# Design review: a minibinder for a Sistotremastrum UBC-like protein

The target is a UBC-like protein from Sistotremastrum.

Target sequence: MLSTDDASPASGLVSETLAMEYASLRHPHHLPLGIYVLPDEASLLIWQGVWFLHQGFYANSVLKFKLVFPPNYPDAPPALQFITQVFHPLVREDGLINMEGGFSPWRPREHHVHHVLHWLKAAFKKEGLAAVSETQAWNKEAYRL

Starting binder: MLRKLTKKEEKEVIKNAKKAYKLIMKNADNGLNLDDKELLFFIAMYAADNVPNVDLEDVIEVLKELIKEL

Modelled complex:
């Protein structure tokens, strides 16, 4: 059951926007292969996500993350925070990922959840890792490696 | 939507759902904790994505019937 009794001023419009974006993820090519999301039962502003990594050194790894949407979404971007431990230059110790490299600026009418998810997958590829600058790296130890 | 899967499609759905389940359980000690709804939906999404021409709702119905029989 996806009901929520949150009566905040923005919840109705944001909830409808997010429901439309969630439905659109079922179209081919919108959702990156191996990444799946599901709105949290307690709040539609939180989506639980899992990422099945299929190739490379991390084959057979499954990562859990959450998307936290601001009440003024899409005017501001969502936050993406890994729940499972992730060692990556862009991922802080608390799991928050620095998305500035892909969304500076965030464009409210052009950027959607599927862009965030495709960017995330690209950031973990070899080329994406190589493109991370020292100033973008919230985890300096991961950057040095 | 609510179409009947072929026996081949059903077999592939079950195969991929089991694969997703095993992968999830393998990673449980790394903080990957899913409730029953999350577990059902994520293994169904994995299976639907890895079997051609099946929709998520068709896959969920197959998996629910299997769990009911257990």
């Amino acid at each position: 059951m996806l009901s929520t009794d949150d009566a905040s001023p923005a919840s109705g419009l944001v909830s409808e926007t997010l429901a439309m974006e969630y439905a659109s993820l079922r179209h081919p090519h919108h959702l990156p292969l191996g990444i799946y999301v599901l709105p949290d039962e307690a709040s539609l502003l939180i989506w639980q996500g899992v990422w099945f990594l299929h190739q490379g050194f991390y084959a057979n790894s499954v990562l859990k993350f959450k998307l936290v949407f601001p009440p003024n979404y899409p005017d501001a971007p969502p936050a993406l925070q890994f729940i499972t431990q992730v060692f990556h230059p862009l991922v802080r110790e608390d799991g928050l990922i620095n998305m500035e490299g892909g969304f500076s600026p965030w464009r409210p009418r052009e950027h959607h959840v599927h862009h965030v998810l495709h960017w995330l997958k690209a950031a973990f590829k070899k080329e994406g890792l190589a493109a991370v600058s020292e100033t973008q790296a919230w985890n300096k130890e991961a950057y040095r490696l | 939507m609510l179409r009947k899967l072929t026996k081949k499609e059903e077999k592939e759905v079950i195969k991929n759902a089991k694969k997703a389940y095993k992968l999830i359980m393998k990673n449980a000690d790394n903080g990957l904790n899913l409730d029953d709804k999350e577990l059902l939906f994520f293994i169904a999404m994995y299976a639907a994505d890895n079997v051609p021409n099946v929709d998520l709702e068709d896959v969920i119905e197959v998996l629910k019937e299997l769990i009911k029989e257990l």

All structures here were computed, and every verdict on binding comes from a predicted score for the interface, not a measurement.

## Step 1: N27S+K37R

Binder N27 lay against target S61 and V62, hydrogen-bonding to the V62 backbone, while K37 formed a salt bridge with target E41. The variant was predicted to bind more tightly and became the current lead. S27 kept the hydrogen bond, and binder I24 gained contact with V62. R37 touched target L38 and E41 and hydrogen-bonded to the P39 backbone. Arginine's longer reach may have helped, though neither swap was tested alone.

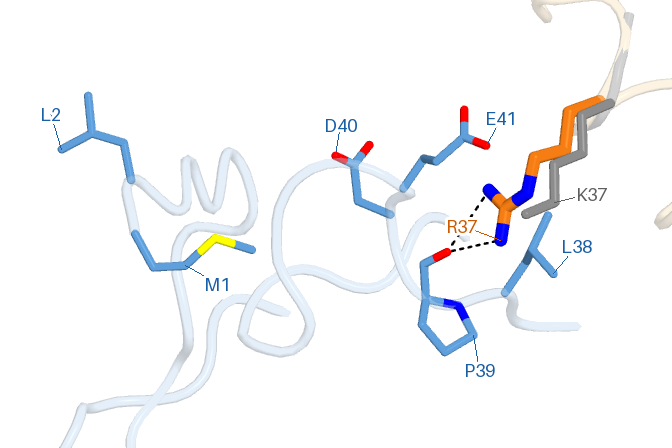
K37R near target L38, P39, D40 and E41, with the old side chain gray, the new one orange and target residues blue. Dashes in these pictures mark polar contacts in a single prediction; the text goes by what most predictions agree on, which may be fewer bonds.

## Step 2: L23S+Y46N

Binder L23 and Y46 both rested on target F52, and Y46 also touched target Y36. The pair ranked far worse. The binder shifted, and S23 only grazed target F52 and V62. N46 still reached both rings and hydrogen-bonded to Y36, but small polar side chains probably covered this aromatic patch poorly.

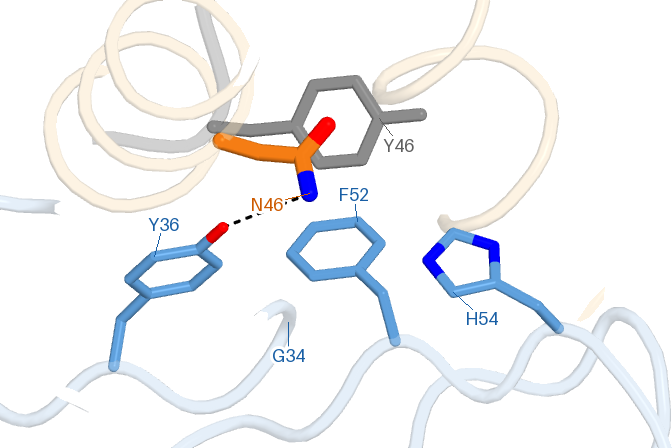
Y46N beside target Y36, F52 and H54.

## Step 3: E38L+M45F

Binder E38 formed a salt bridge with target K64, despite lying near the like-charged target D40, and M45 touched target Y36. These swaps were predicted to be highly damaging. The new leucine met target L38 and Q48, and F45 met target Y36 and L38. However, the bridge was gone, and binder loop residues 32–34 lost contacts with V62 and K64. The added hydrophobic contact apparently could not compensate.

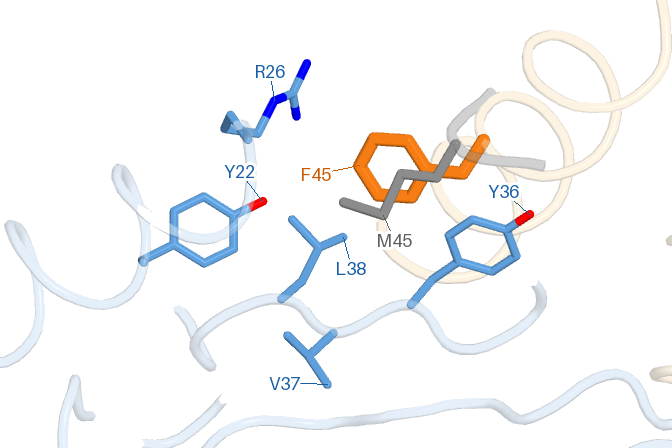
M45F near target Y36, V37 and L38.

## Step 4: L34F+L40I

Binder L34 leaned on target K64, while L40 had no stable partner. The ranking hardly moved, and the current lead stayed. F34 added target V50 and binder N33 reached target I83, but binder I24, S27 and L32 lost contacts with V62. Gains and losses may have cancelled.

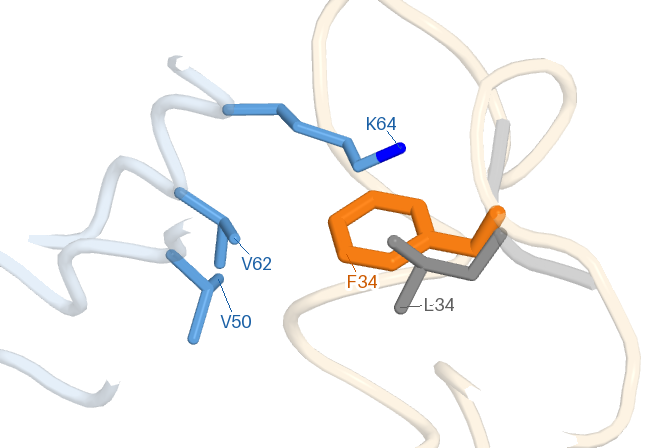
L34F among target V50, V62 and K64.

## Step 5: Y46F+D49E

Binder Y46 lay on target Y36 and F52, and D49 hydrogen-bonded to Y36. Both swaps were predicted to be tolerated, though they were not adopted. F46 touched the same rings, suggesting that the tyrosine hydroxyl was dispensable. E49 preserved the hydrogen bond and also reached target L33.

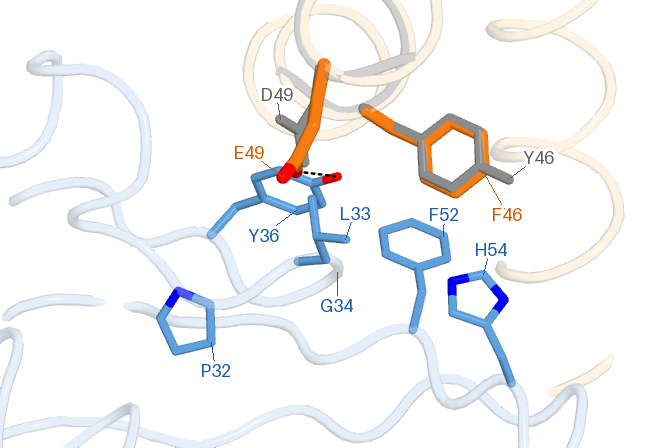
D49E and Y46F near target L33, Y36 and F52.

## Step 6: L34D+R37K+F42D

Binder L34 touched target K64, R37 engaged target L38, P39 and E41, and F42 nestled among target Y36, V37, L38, Q48, G49 and V50. The variant was far inferior by the score. It could not be placed reliably on the target. Putting a charge into the largely nonpolar site of F42 was a plausible cause, although the other swaps may have contributed.

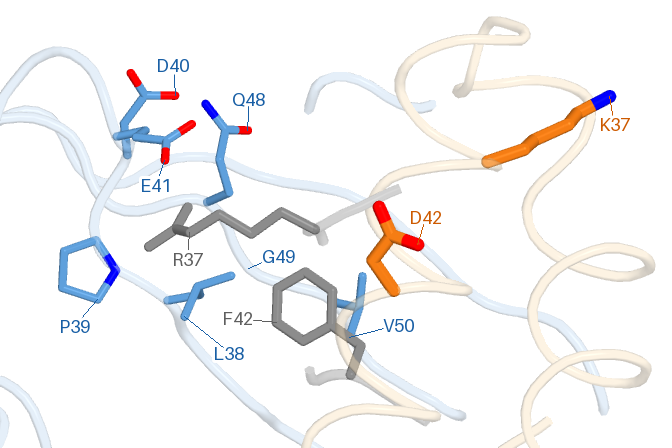
F42D and R37K, laid onto the earlier design's pose, near target L38, E41, Q48 and V50.

## Step 7: F41H+A44S+N53G

Of these binder residues, only F41 consistently touched the target, at L38. The trio was predicted to be advantageous and was carried forward. H41 kept that contact, S44 and G53 made no lasting ones, and binder L32 settled against target T84. These small differences did not clearly explain the gain.

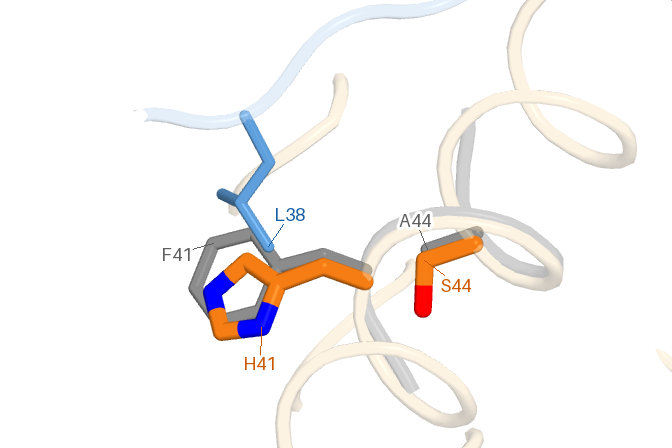
F41H and A44S, shown with target L38.

## Step 8: H41L+E57W

Binder H41 sat against target L38, and E57 formed a salt bridge with target R26. This design was predicted to bind more weakly than the current lead. L41 still touched L38, but W57 found no stable partner, and binder D35 came near the like-charged target E41. The lost bridge may account for part of the decline.

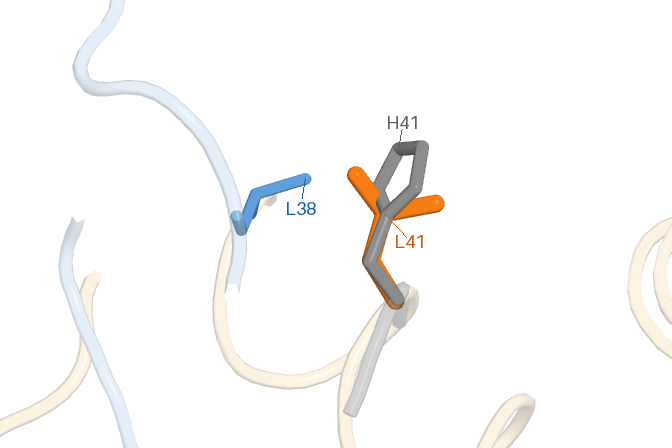
H41L beside target L38.

## Step 9: F42Y+Y46L

Binder F42 occupied the site between target Y36, L38 and V50, while Y46 spanned target Y36 and F52. The result ranked much worse. Y42 retained most neighbors and hydrogen-bonded to the backbone of target Q48 and G49, and L46 still touched both rings. Binder L32 lost target T84. The new hydrogen bonds may not have repaid burying a hydroxyl, or leucine may have been a poor substitute for a ring.

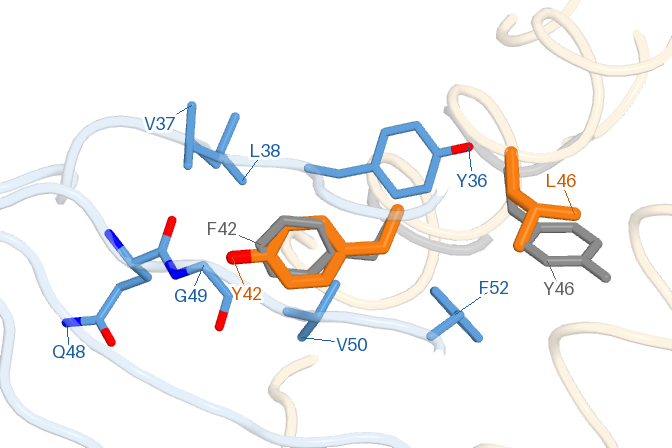
F42Y and Y46L against target Y36, Q48, G49, V50 and F52.

## Step 10: E38Y+Y46L

Binder E38 paired with target K64, and Y46 contacted target Y36 and F52. Predicted binding was much weaker. No dependable pose emerged, plausibly because a salt bridge and an aromatic contact were removed together.

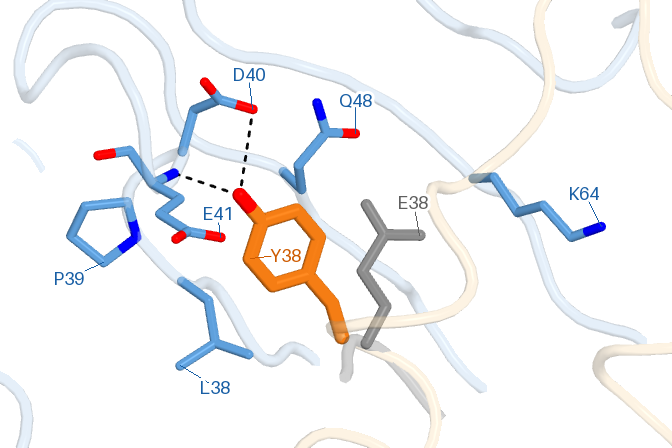
E38Y near target L38, D40, Q48 and K64.

## Step 11: S27V+Y46V

Binder S27 hydrogen-bonded to the backbone of target V62, and Y46 covered target Y36 and F52. By the score, the pair was markedly inferior. Both valines kept those neighbors, but V27 lost the hydrogen bond, having no hydroxyl. Binder I24 and L32 also lost target V62 and T84, respectively. V46 was probably too small to replace a ring.

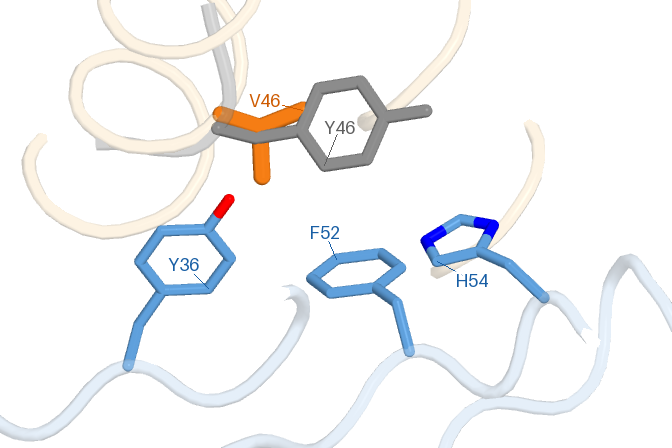
Y46V beside target Y36, F52 and H54.

## Step 12: H41E+F42M+M45R

Binder H41 touched target L38, M45 touched target Y36, and F42 touched both. The combination was predicted to be severely damaging. The model found no convincing placement. Adding two charges while removing the central ring likely spoiled this hydrophobic face of the second helix.

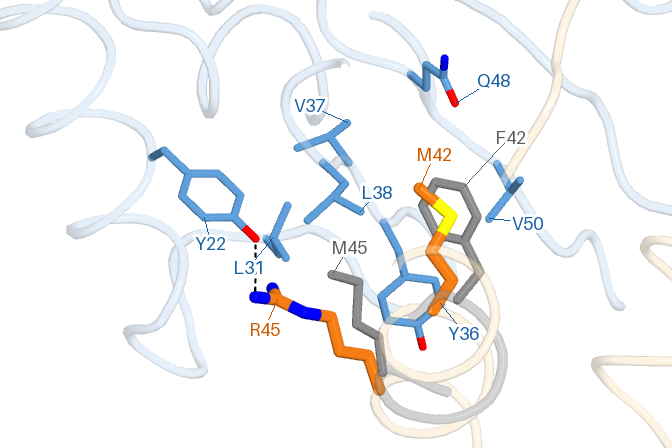
F42M and M45R near target Y36, V37, L38 and V50.

## Step 13: L23E+E38D+F42L

Binder L23 rested on target F52, E38 bridged to target K64, and F42 lay across the target strands carrying Y36 and V50. The variant ranked far below the current lead. Its pose was uncertain, leaving several possible causes: a charge beside F52, a shorter reach toward K64 and a smaller anchor at 42.

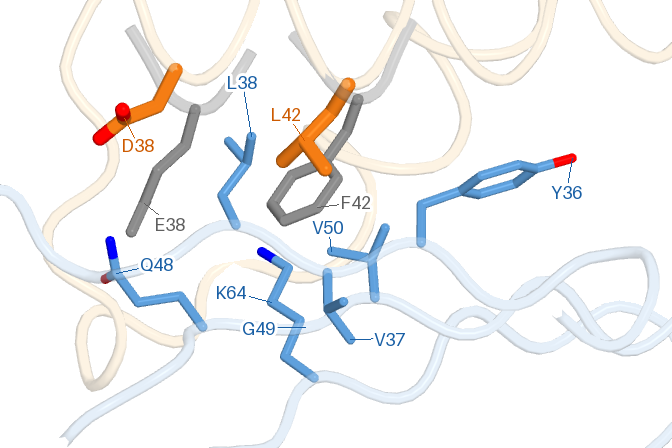
F42L and E38D near target Y36, L38, V50 and K64.

## Step 14: E57D+D58V

In the binder's third helix, E57 paired with target R26, while D58 had no regular target contact. The variant was superior by the score and became the current lead. D57 kept the salt bridge, and V58 made no lasting contact, so the contacts left the improvement unexplained.

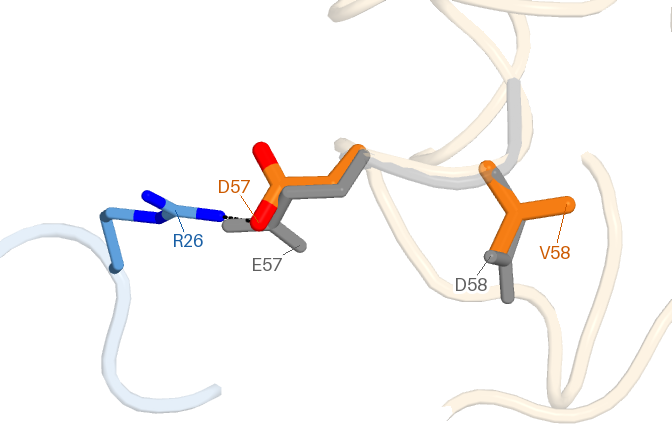
E57D and D58V, shown with target R26.

## Step 15: L23M+N33D+Y46F

Binder L23 now touched target F52 and N60, the backbone of N33 hydrogen-bonded to target K64, and Y46 lay on target Y36 and F52. Predicted binding was essentially unchanged, so the current lead was retained. M23 added target H54 and V62, F46 added H54, and D33 kept the backbone bond. Preserving each interaction's chemistry seemed sufficient, and the extra contacts brought no net gain.

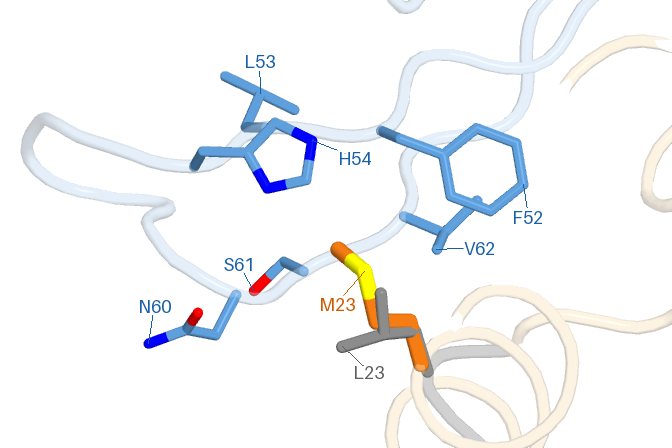
L23M among target F52, H54, N60 and V62.

## Step 16: S27N+M45G

Binder S27 hydrogen-bonded to target V62, and M45 rested on target Y36. This pair was predicted to bind far more weakly. No trustworthy pose was obtained. Since the starting design had accommodated N27, suspicion fell mainly on glycine, which removes the side chain and tends to destabilize helices.

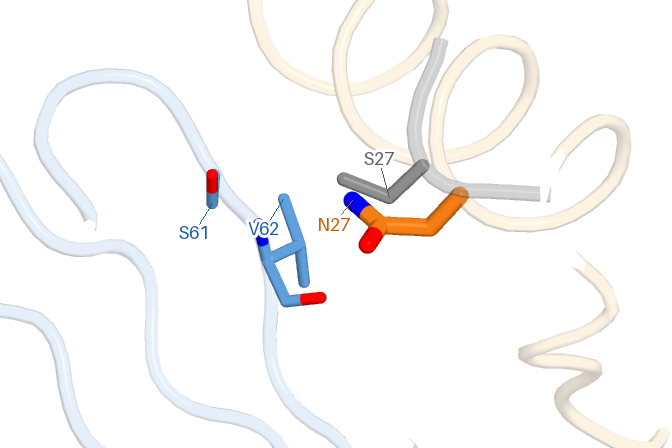
S27N, laid onto the earlier design's pose, beside target S61 and V62.

## Step 17: N30T+Y46W

Binder N30 only brushed target T84 and Q85, while Y46 contacted target Y36 and F52. The design ranked worse. T30 had no stable contact, W46 added target H54, and binder L23 lost target N60. Tryptophan may have been somewhat bulky here, although N30T could share the cost.

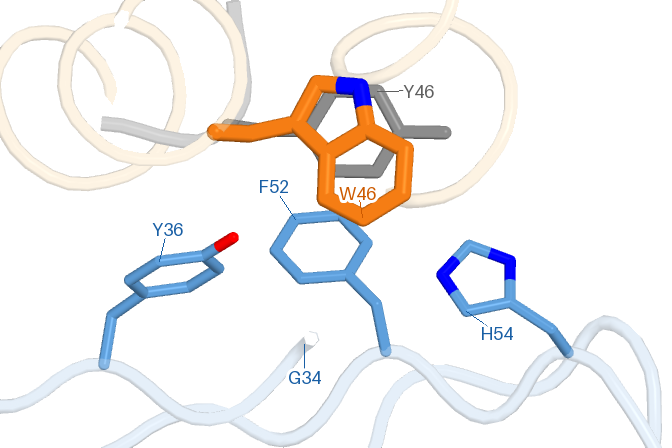
W46, from the Y46W swap, beside target Y36, F52 and H54.

## Step 18: L23H+E38D

Binder L23 lay against target F52 and N60, and E38 reached target K64. The swaps were predicted to be strongly damaging. The pose moved, H23 retained only F52, and D38 touched target L38 without bridging to K64. Binder I24, S27 and L32 all lost packing against target V62. Aspartate was probably too short, and histidine perhaps too polar.

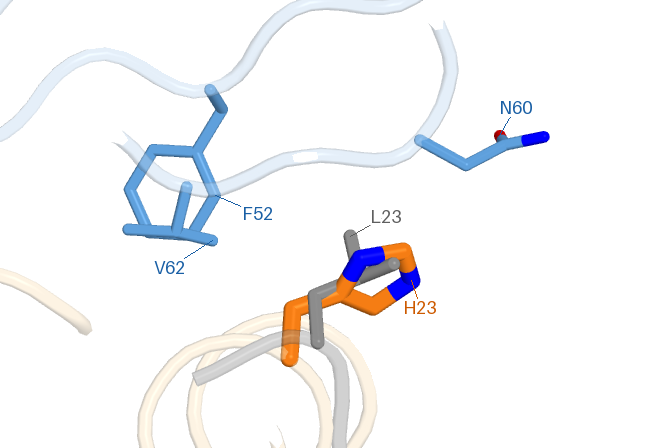
L23H near target F52, N60 and V62.

## Step 19: L32W+D49M+L56A

Binder L32 sat among target V62, K64 and T84, D49 hydrogen-bonded to target Y36, and L56 skimmed target R26. The trio was greatly inferior by the score. W32 kept its neighbors and hydrogen-bonded to T84, while binder L34 gained target V50. However, M49 lost the bond to Y36, A56 had no stable contact, and binder L23 lost target N60. The missing Y36 bond may have mattered, as may weaker packing within the binder around A56.

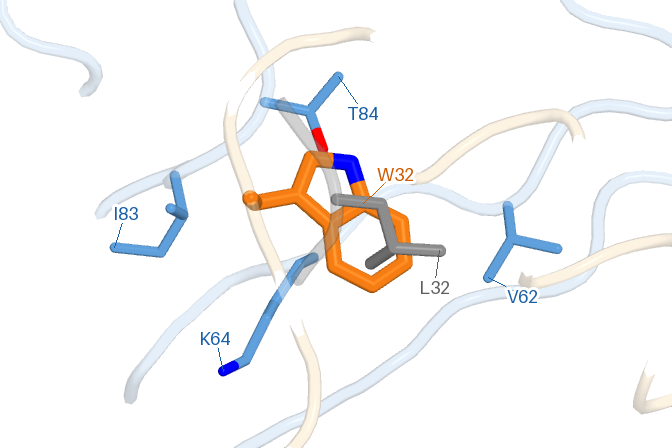
L32W among target V62, K64, I83 and T84.

## The resulting design

The best design came from step 14 and carried N27S+K37R+F41H+A44S+N53G+E57D+D58V. It ranked far better than the start, with a confidently predicted interface.

Final binder: MLRKLTKKEEKEVIKNAKKAYKLIMKSADNGLNLDDRELLHFISMYAADNVPGVDLDVVIEVLKELIKEL

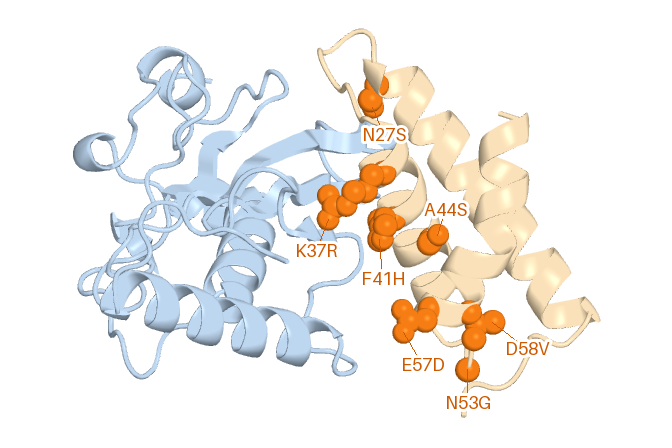
The final complex, with the target pale blue, the binder pale orange and side chains that differ from the start as orange spheres.

## What this target wants

The predictions favor a hydrophobic center over target Y36, L38, V50 and F52. On the binder, that means phenylalanine at 42, methionine at 45, tyrosine or phenylalanine at 46, and leucine or methionine at 23. A20 and I24 complete the cover on target F52, H41 meets target L38, and L32 and L34 lie along target K64.

Around that center, they favor polar groups with the right reach: binder E38 for target K64, R37 for target P39 and E41, and S27 for the target V62 backbone. Aspartate or glutamate suits both position 49, facing target Y36, and position 57, facing target R26.

The predictions argue against replacing binder F42, M45 or E38, placing polar side chains at 23, or using nonaromatic ones at 46. Every variant doing so ranked far worse, although each carried several swaps, so these position-level preferences remain inferences. Extra contacts alone were a poor guide, especially when an existing salt bridge or hydrogen bond was lost.